Reshaping a minibinder against a RelE/ParE family toxin

A tryptophan in a loop near the end of the target's chain marks one edge of this binding site. From there the surface runs across short strands to helices that mix hydrophobic side chains with lysines and arginines. The target is a bacterial RelE/ParE family toxin from a type II toxin-antitoxin system, and the binder is a 63-residue miniprotein that lays two helices against it.

Target sequence: MADRRPNYKVLPLPIVQKWATKKLSTAQLREGIKLVRQLRFYPAVPDLKIERCGDGLKIDIEHSSIGQQGWLRAVFCVDEKSKTIYVVHLFWKKTNAILVADRVLADQRISALKHALTRGQKPWR

Starting binder sequence: SKIKEIREFLGFIVENLLIMIEEVIELAEDEEEAIREIEEVIKDAKEILKELRKKFKKYLKED

This is the structural model for those sequences.
Amino acid sequence: MADRRPNYKVLPLPIVQKWATKKLSTAQLREGIKLVRQLRFYPAVPDLKIERCGDGLKIDIEHSSIGQQGWLRAVFCVDEKSKTIYVVHLFWKKTNAILVADRVLADQRISALKHALTRGQKPWR
Amino acid sequence: SKIKEIREFLGFIVENLLIMIEEVIELAEDEEEAIREIEEVIKDAKEILKELRKKFKKYLKED
């Protein structure tokens, strides 16, 4: 019997949660929840394609129901001290390349998050 | 069923809320700061629930 225990709590930042509930369909939200729950087992997540994205890590979510919008992409970072993975950016990937604006935004959020955690402050606003 | 899906989404919101509350309590320097930060977390949750309610209303009308 495979008995997997989660390694991390996974928290999408409030701004990401608000964007997702506003912009995603119910089916897309379901896929996002599945992703968040899989990330609890990071790094033992062989079904996820995880790559570096600036100062963070990204996952491409293949979603056949997205149609012309392409794939949904999430950027996250790991805080080992709190054992928490923060999902800092969620956006539409309409091409294979990541737009500079999305990378810059994700990096800015990771930087602010790390700065807040170093100061003993909540990592979101 | 659509109702079971709605319950799943609400459960996810509760999971996120609990993580945020635990973290702000851990980081707070005193009880007053903890209460203030919890109030901010609840405010964020209310905003998310407002958007989710709009989506559920639309979703329940679809066949």

Nothing here is measured in a laboratory: structures and outcomes alike are computed. Each design makes one replacement in the running best, which is initially the starting binder.

The first design puts aspartate in place of Glu37, a residue of the binder's second helix that forms a salt bridge with target Lys122. The affinity prediction shows no real departure from the running best. The shorter acid still touches Lys122 but loses the bridge, which therefore seems dispensable. Glu37 stays.

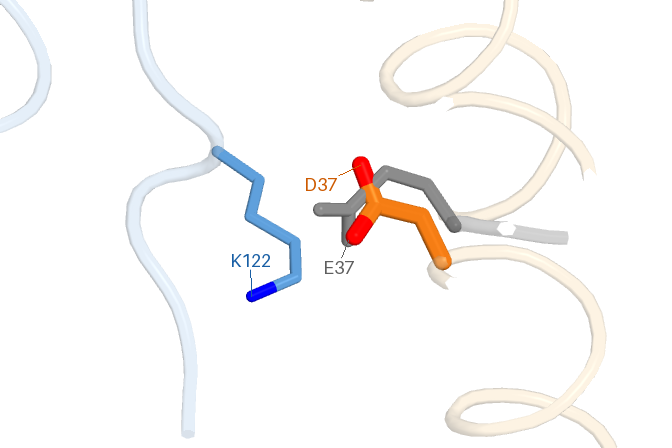
Aspartate in place of Glu37 beside target Lys122, with the old side chain gray, the new one orange and target residues blue. Throughout, dashed lines are the polar contacts of just the one model drawn; the text counts only contacts that most of the models share.

On the binder's first helix, glutamine in place of Glu5 alters the partner in a salt bridge with target Arg30. This seems to leave predicted affinity intact. Glutamine rests against Arg30 without a charge, suggesting that the ion pair adds little. The replacement is set aside.

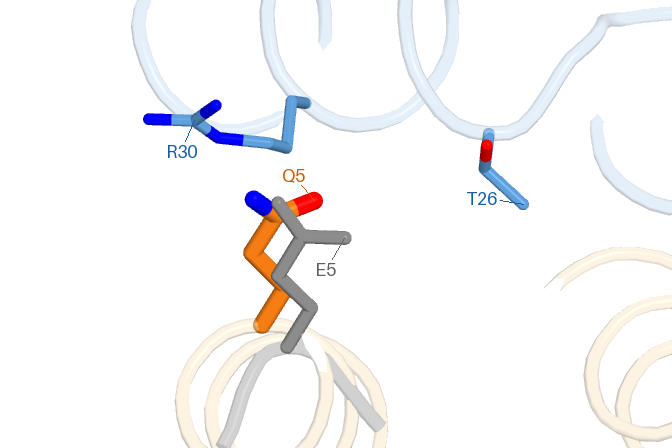
Glutamine in place of Glu5, with target Thr26 and Arg30.

Arginine in place of Glu15 reverses a charge that pairs with target Arg37. Carrying it, the binder is essentially unchanged in predicted binding. The new arginine makes no lasting contact, and may simply avoid repulsion by turning toward solvent. Glu15 remains.

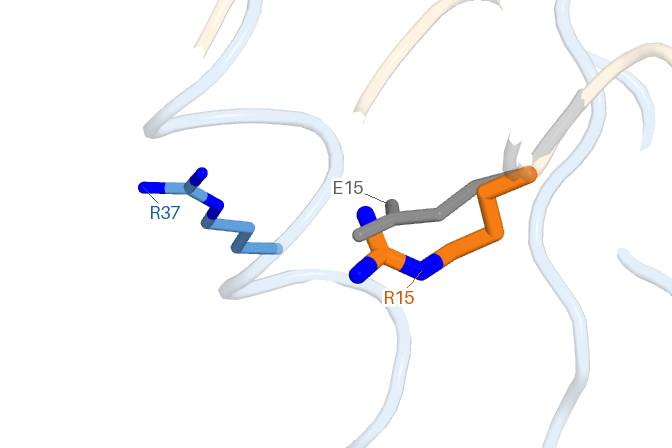
Arginine in place of Glu15, with target Arg37.

Leucine in place of Val41 enlarges a second-helix residue that only grazes the target's loop tryptophan, Trp124. The modelled interaction suffers greatly. Leucine does pack against Trp124, while binder Phe9 loses target Arg30 at the far end of the site. The extra bulk may shift how the helices sit, so an added contact need not be a gain. Valine is kept.

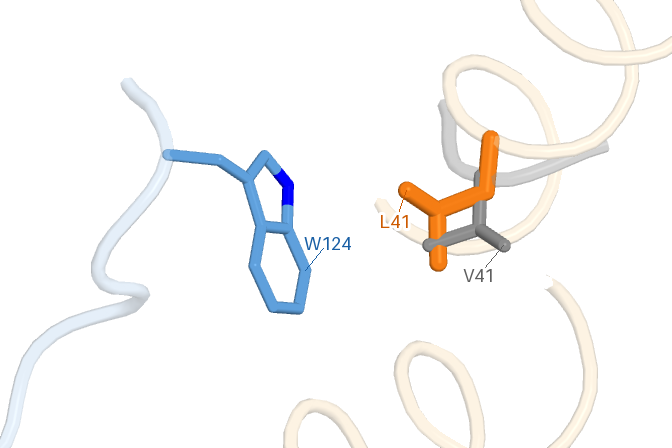
Leucine in place of Val41, with target Trp124.

Next comes tyrosine in place of Asn16, which lies midway along the first helix, touching target Leu11 and hydrogen bonding to target Gln17. The binder is now predicted to hold on far more loosely than the running best does. No reliable pose emerges, so crowding by the ring is only a guess. Asn16 stays.

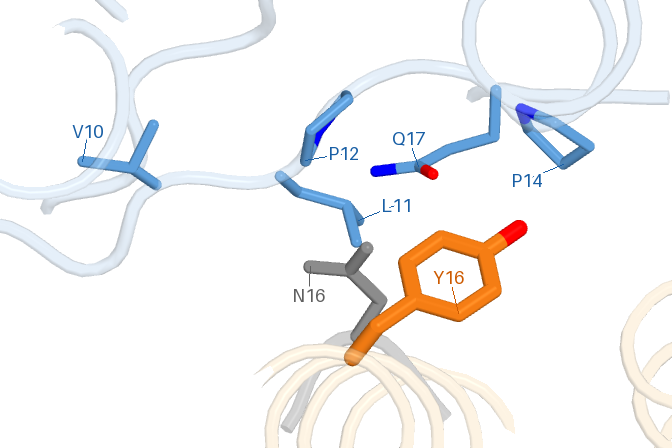
Tyrosine in place of Asn16, with target Leu11, Pro12, Pro14 and Gln17.

Glycine in place of Phe12 removes a ring that lies against target Pro12, Ile33 and Val36. The computed effect on binding is strongly detrimental. Glycine makes no steady contact, probably leaving this hydrophobic patch uncovered, and its flexibility may also weaken the helix. Phe12 is retained.

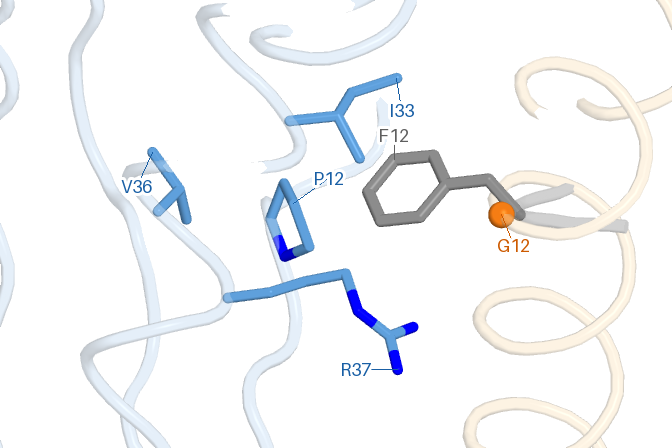
Glycine in place of Phe12, with target Pro12, Ile33, Val36 and Arg37.

Arginine in place of Glu23 changes a first-helix residue that hydrogen bonds to target Tyr86 and leans on Trp124. The affinity prediction is an improvement over the running best. Arginine preserves both interactions and also reaches target Ser82, while binder Glu22 gains a salt bridge with target Lys9. Its length probably helps, and its charge may suit the nearby target Asp79. This design becomes the running best.

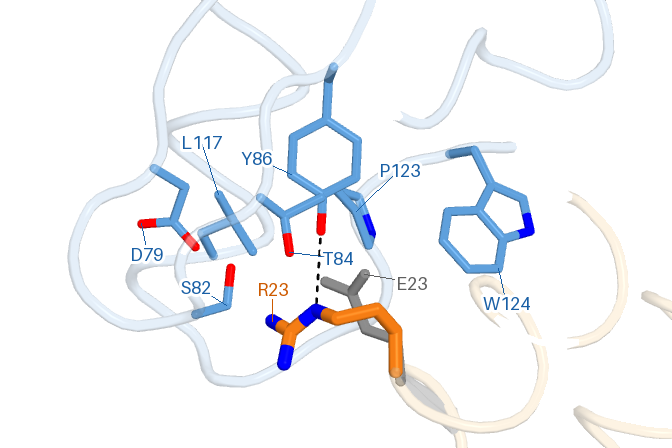
Arginine in place of Glu23, with target Asp79, Ser82, Tyr86 and Trp124.

Glutamine in place of Arg23 then puts a shorter, neutral group where arginine meets target Ser82, Tyr86 and Trp124. This seems to diminish predicted affinity sharply. The complex has no dependable pose, so the loss cannot be traced to particular contacts. Arg23 stays.

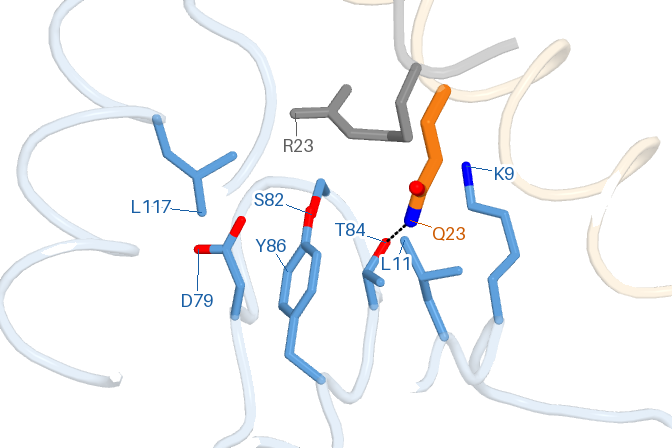
Glutamine in place of Arg23, with target Asp79, Ser82, Thr84 and Tyr86.

Arginine in place of Met20 brings charge to a first-helix position nestled among target Leu11, Pro14 and Trp124. Carrying it, the binder is impaired in predicted binding. Arginine touches the same residues, but binder Phe12, Asn16 and Asp44 all change partners. A charged group probably sits poorly in these nonpolar surroundings, and methionine is kept.

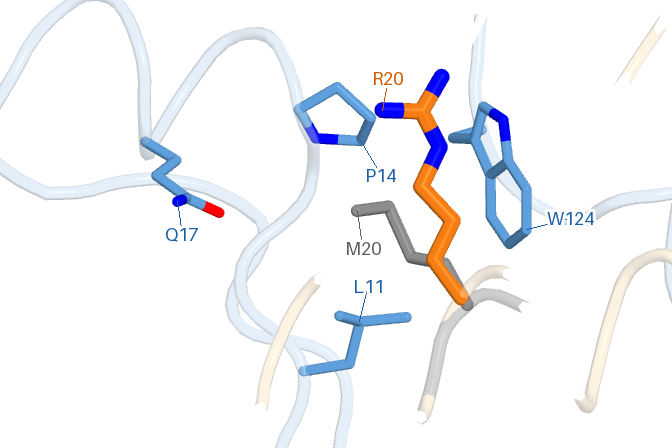
Arginine in place of Met20, with target Leu11, Pro14, Gln17 and Trp124.

Aspartate in place of Glu22 shortens the first-helix acid that pairs with target Lys9. The modelled interaction benefits. Yet aspartate makes no steady contact, and salt bridges from binder Glu40 to target Lys122 and binder Asp44 to target Lys18 also disappear. Binder Val24 gains contact with Lys122, but the contacts do not really explain the result. Asp22 joins Arg23 in the running best.

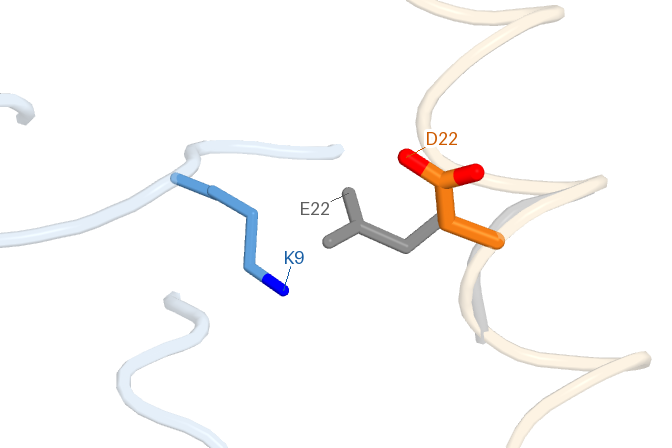
Aspartate in place of Glu22, with target Lys9.

Isoleucine in place of Phe9 trims a first-helix residue that covers target Thr26, Leu29, Arg30 and Ile33. The binder is expected to hold on about as tightly as the running best does. Isoleucine keeps these partners except Arg30, which binder Glu8 picks up. A branched hydrophobic group appears sufficient, though Phe9 stays.

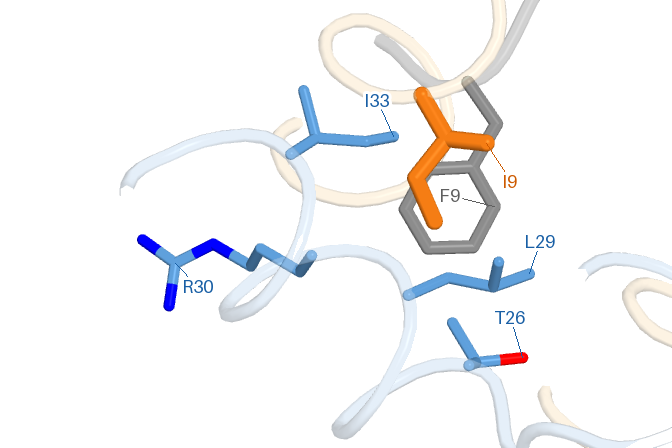
Isoleucine in place of Phe9, with target Thr26, Leu29, Arg30 and Ile33.

Glutamine in place of Arg23 returns, now alongside Asp22, with the arginine again contacting target Ser82, Tyr86 and Trp124. The computed effect on binding is detrimental. Glutamine keeps the hydrogen bond to Tyr86 but loses Ser82 and Trp124, suggesting that this bond alone cannot stand in for arginine's reach. Arg23 remains.

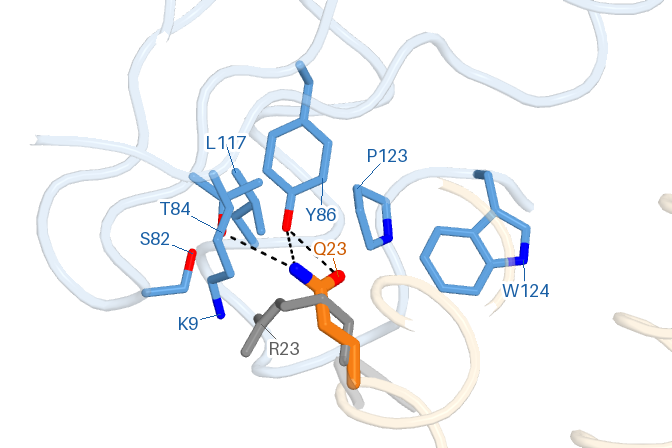
Glutamine in place of Arg23, with target Ser82, Tyr86 and Trp124.

Arginine in place of Met20 is also repeated with Asp22 present, at the position facing target Leu11, Pro14 and Trp124. The affinity prediction is a steep decline from the running best. Those contacts persist, but binder Arg23 loses target Ser82 and binder Val24 loses target Lys122. Accommodating the charge seems again to disturb the neighbors. Met20 stays.

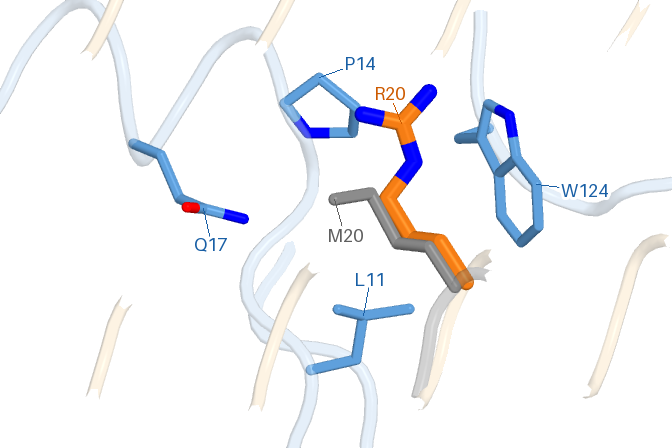
Arginine in place of Met20, with target Leu11, Pro14, Gln17 and Trp124.

Serine in place of Asn16 shrinks the residue that touches target Leu11 and hydrogen bonds to Gln17. This seems to diminish predicted affinity. Serine only brushes target Leu11, Pro12 and Gln17, and is probably too short to supply asparagine's packing and hydrogen bond. Asparagine is kept.

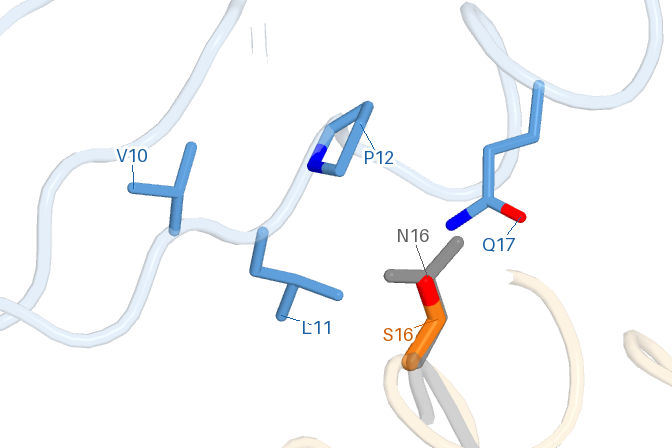
Serine in place of Asn16, with target Val10, Leu11, Pro12 and Gln17.

Glutamate in place of Arg23 restores the original residue where arginine contacts target Ser82, Tyr86 and Trp124. Carrying it, the binder is greatly impaired in predicted binding. Glutamate retains Tyr86 and Trp124 but misses Ser82, and binder Val24 loses target Lys122. Taken with the glutamine designs, this points to arginine's length, its positive charge or both. Arg23 stays.

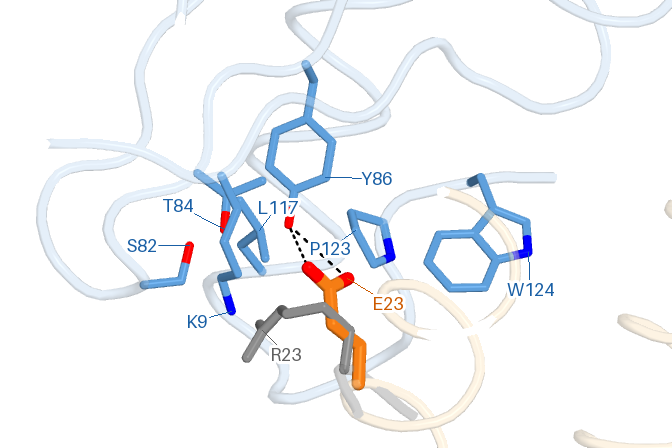
Glutamate in place of Arg23, with target Ser82, Tyr86 and Trp124.

Valine in place of Ile13 trims a first-helix residue with no persistent target contact. The modelled interaction is largely unaffected. Valine likewise stays clear of the target, which probably explains the tolerance, although binder Phe9 loses target Leu29. Ile13 remains.

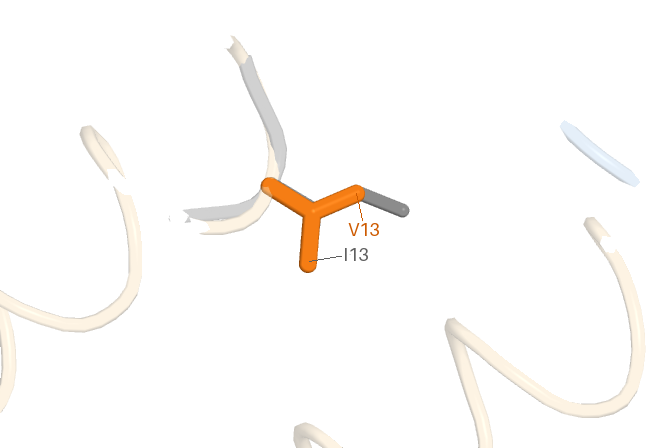
Valine in place of Ile13, with no target residue near enough to draw.

Tyrosine in place of Asn16 recurs in the current running best, where asparagine still touches target Leu11 and bonds to Gln17. The binder is predicted to hold on far more loosely than the running best does. The ring packs against target Leu11, Pro12 and Gln17, but the hydrogen bond is gone, as are the contacts of binder Arg23 with target Ser82 and binder Asp44 with target Pro14. Tyrosine appears too large and serine too small, and neither makes the bond. Asn16 stays.

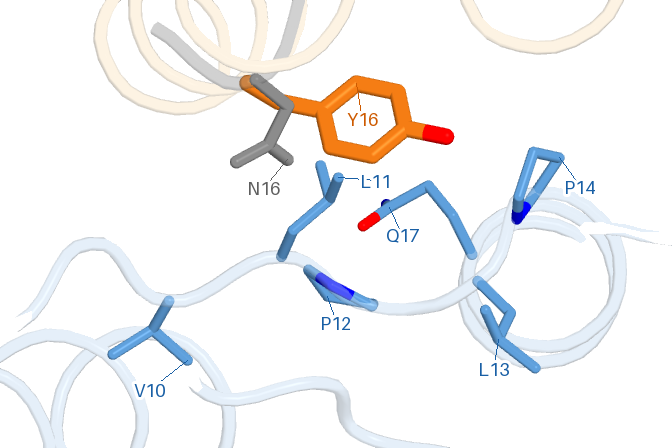
Tyrosine in place of Asn16, with target Leu11, Pro12, Pro14 and Gln17.

Aspartate in place of Glu5 shortens the acid paired with target Arg30. The computed effect on binding is neutral. The salt bridge survives, and together with the glutamine result this suggests a forgiving position at the rim. Glu5 is retained.

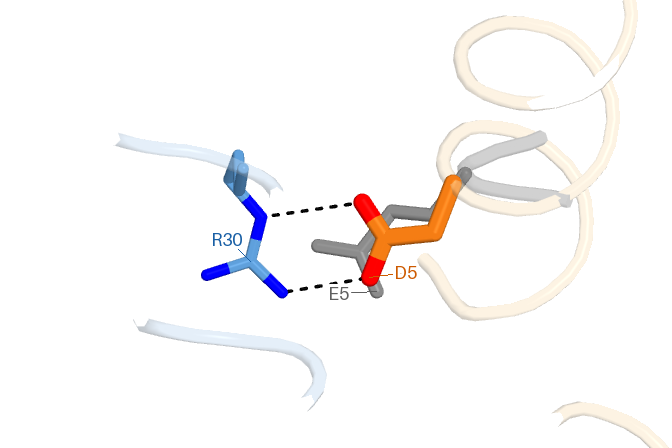
Aspartate in place of Glu5, with target Arg30.

Alanine in place of Leu52 cuts back a second-helix residue resting on target Thr21. The affinity prediction shows no real departure from the running best. Alanine scarcely reaches Thr21, while binder Phe9 takes up contact there at the expense of target Thr26 and Arg30, perhaps compensating. Leu52 stays.

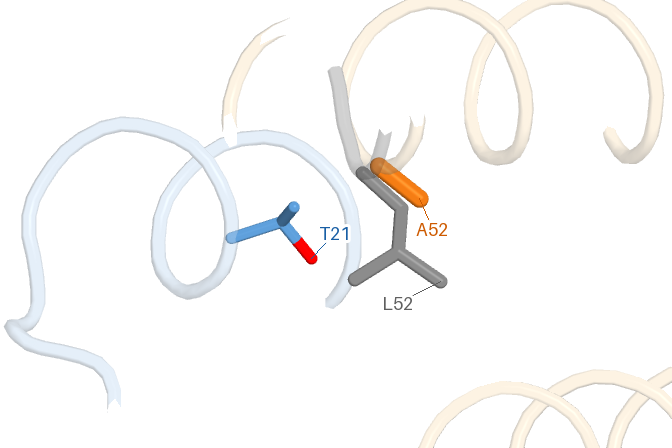
Alanine in place of Leu52, with target Thr21.

The best design overall carries aspartate in place of Glu22 and arginine in place of Glu23. It is predicted to bind far better than the starting binder, with a confidently modelled interface.

Final binder sequence: SKIKEIREFLGFIVENLLIMIDRVIELAEDEEEAIREIEEVIKDAKEILKELRKKFKKYLKED

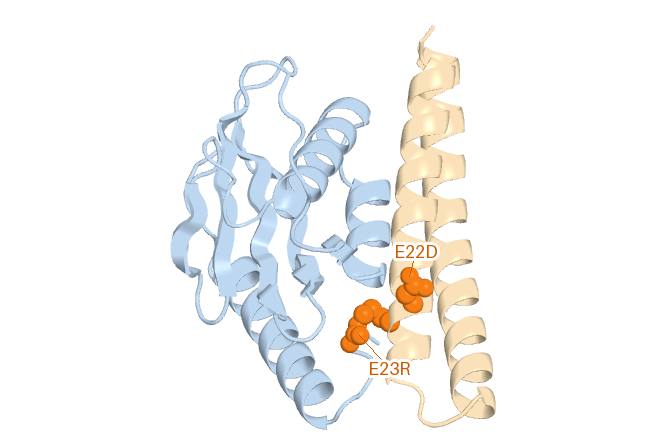
The whole final complex, with the target pale blue, the binder pale orange and side chains that differ from the start shown as orange spheres.

Against this target, the predictions favor an interface carried by binder positions 12, 16, 20 and 23, along one face of the first helix. They favor a large hydrophobic side chain such as phenylalanine at 12, over target Pro12, Ile33 and Val36, and asparagine at 16, sized to hydrogen bond with target Gln17. Position 20 suits nonpolar methionine against target Leu11, Pro14 and Trp124, and position 23 suits arginine spanning target Ser82, Tyr86 and Trp124. Aspartate is preferred to glutamate at 22, for reasons that remain unclear.

Binder position 9 accepts either hydrophobic residue tried, positions 13 and 52 tolerate trimming, and the salt bridges from 5, 15 and 37 each appear expendable. The predictions argue against glycine at 12, tyrosine or serine at 16, arginine at 20, glutamine or glutamate at 23, and leucine's extra bulk at 41 beside target Trp124.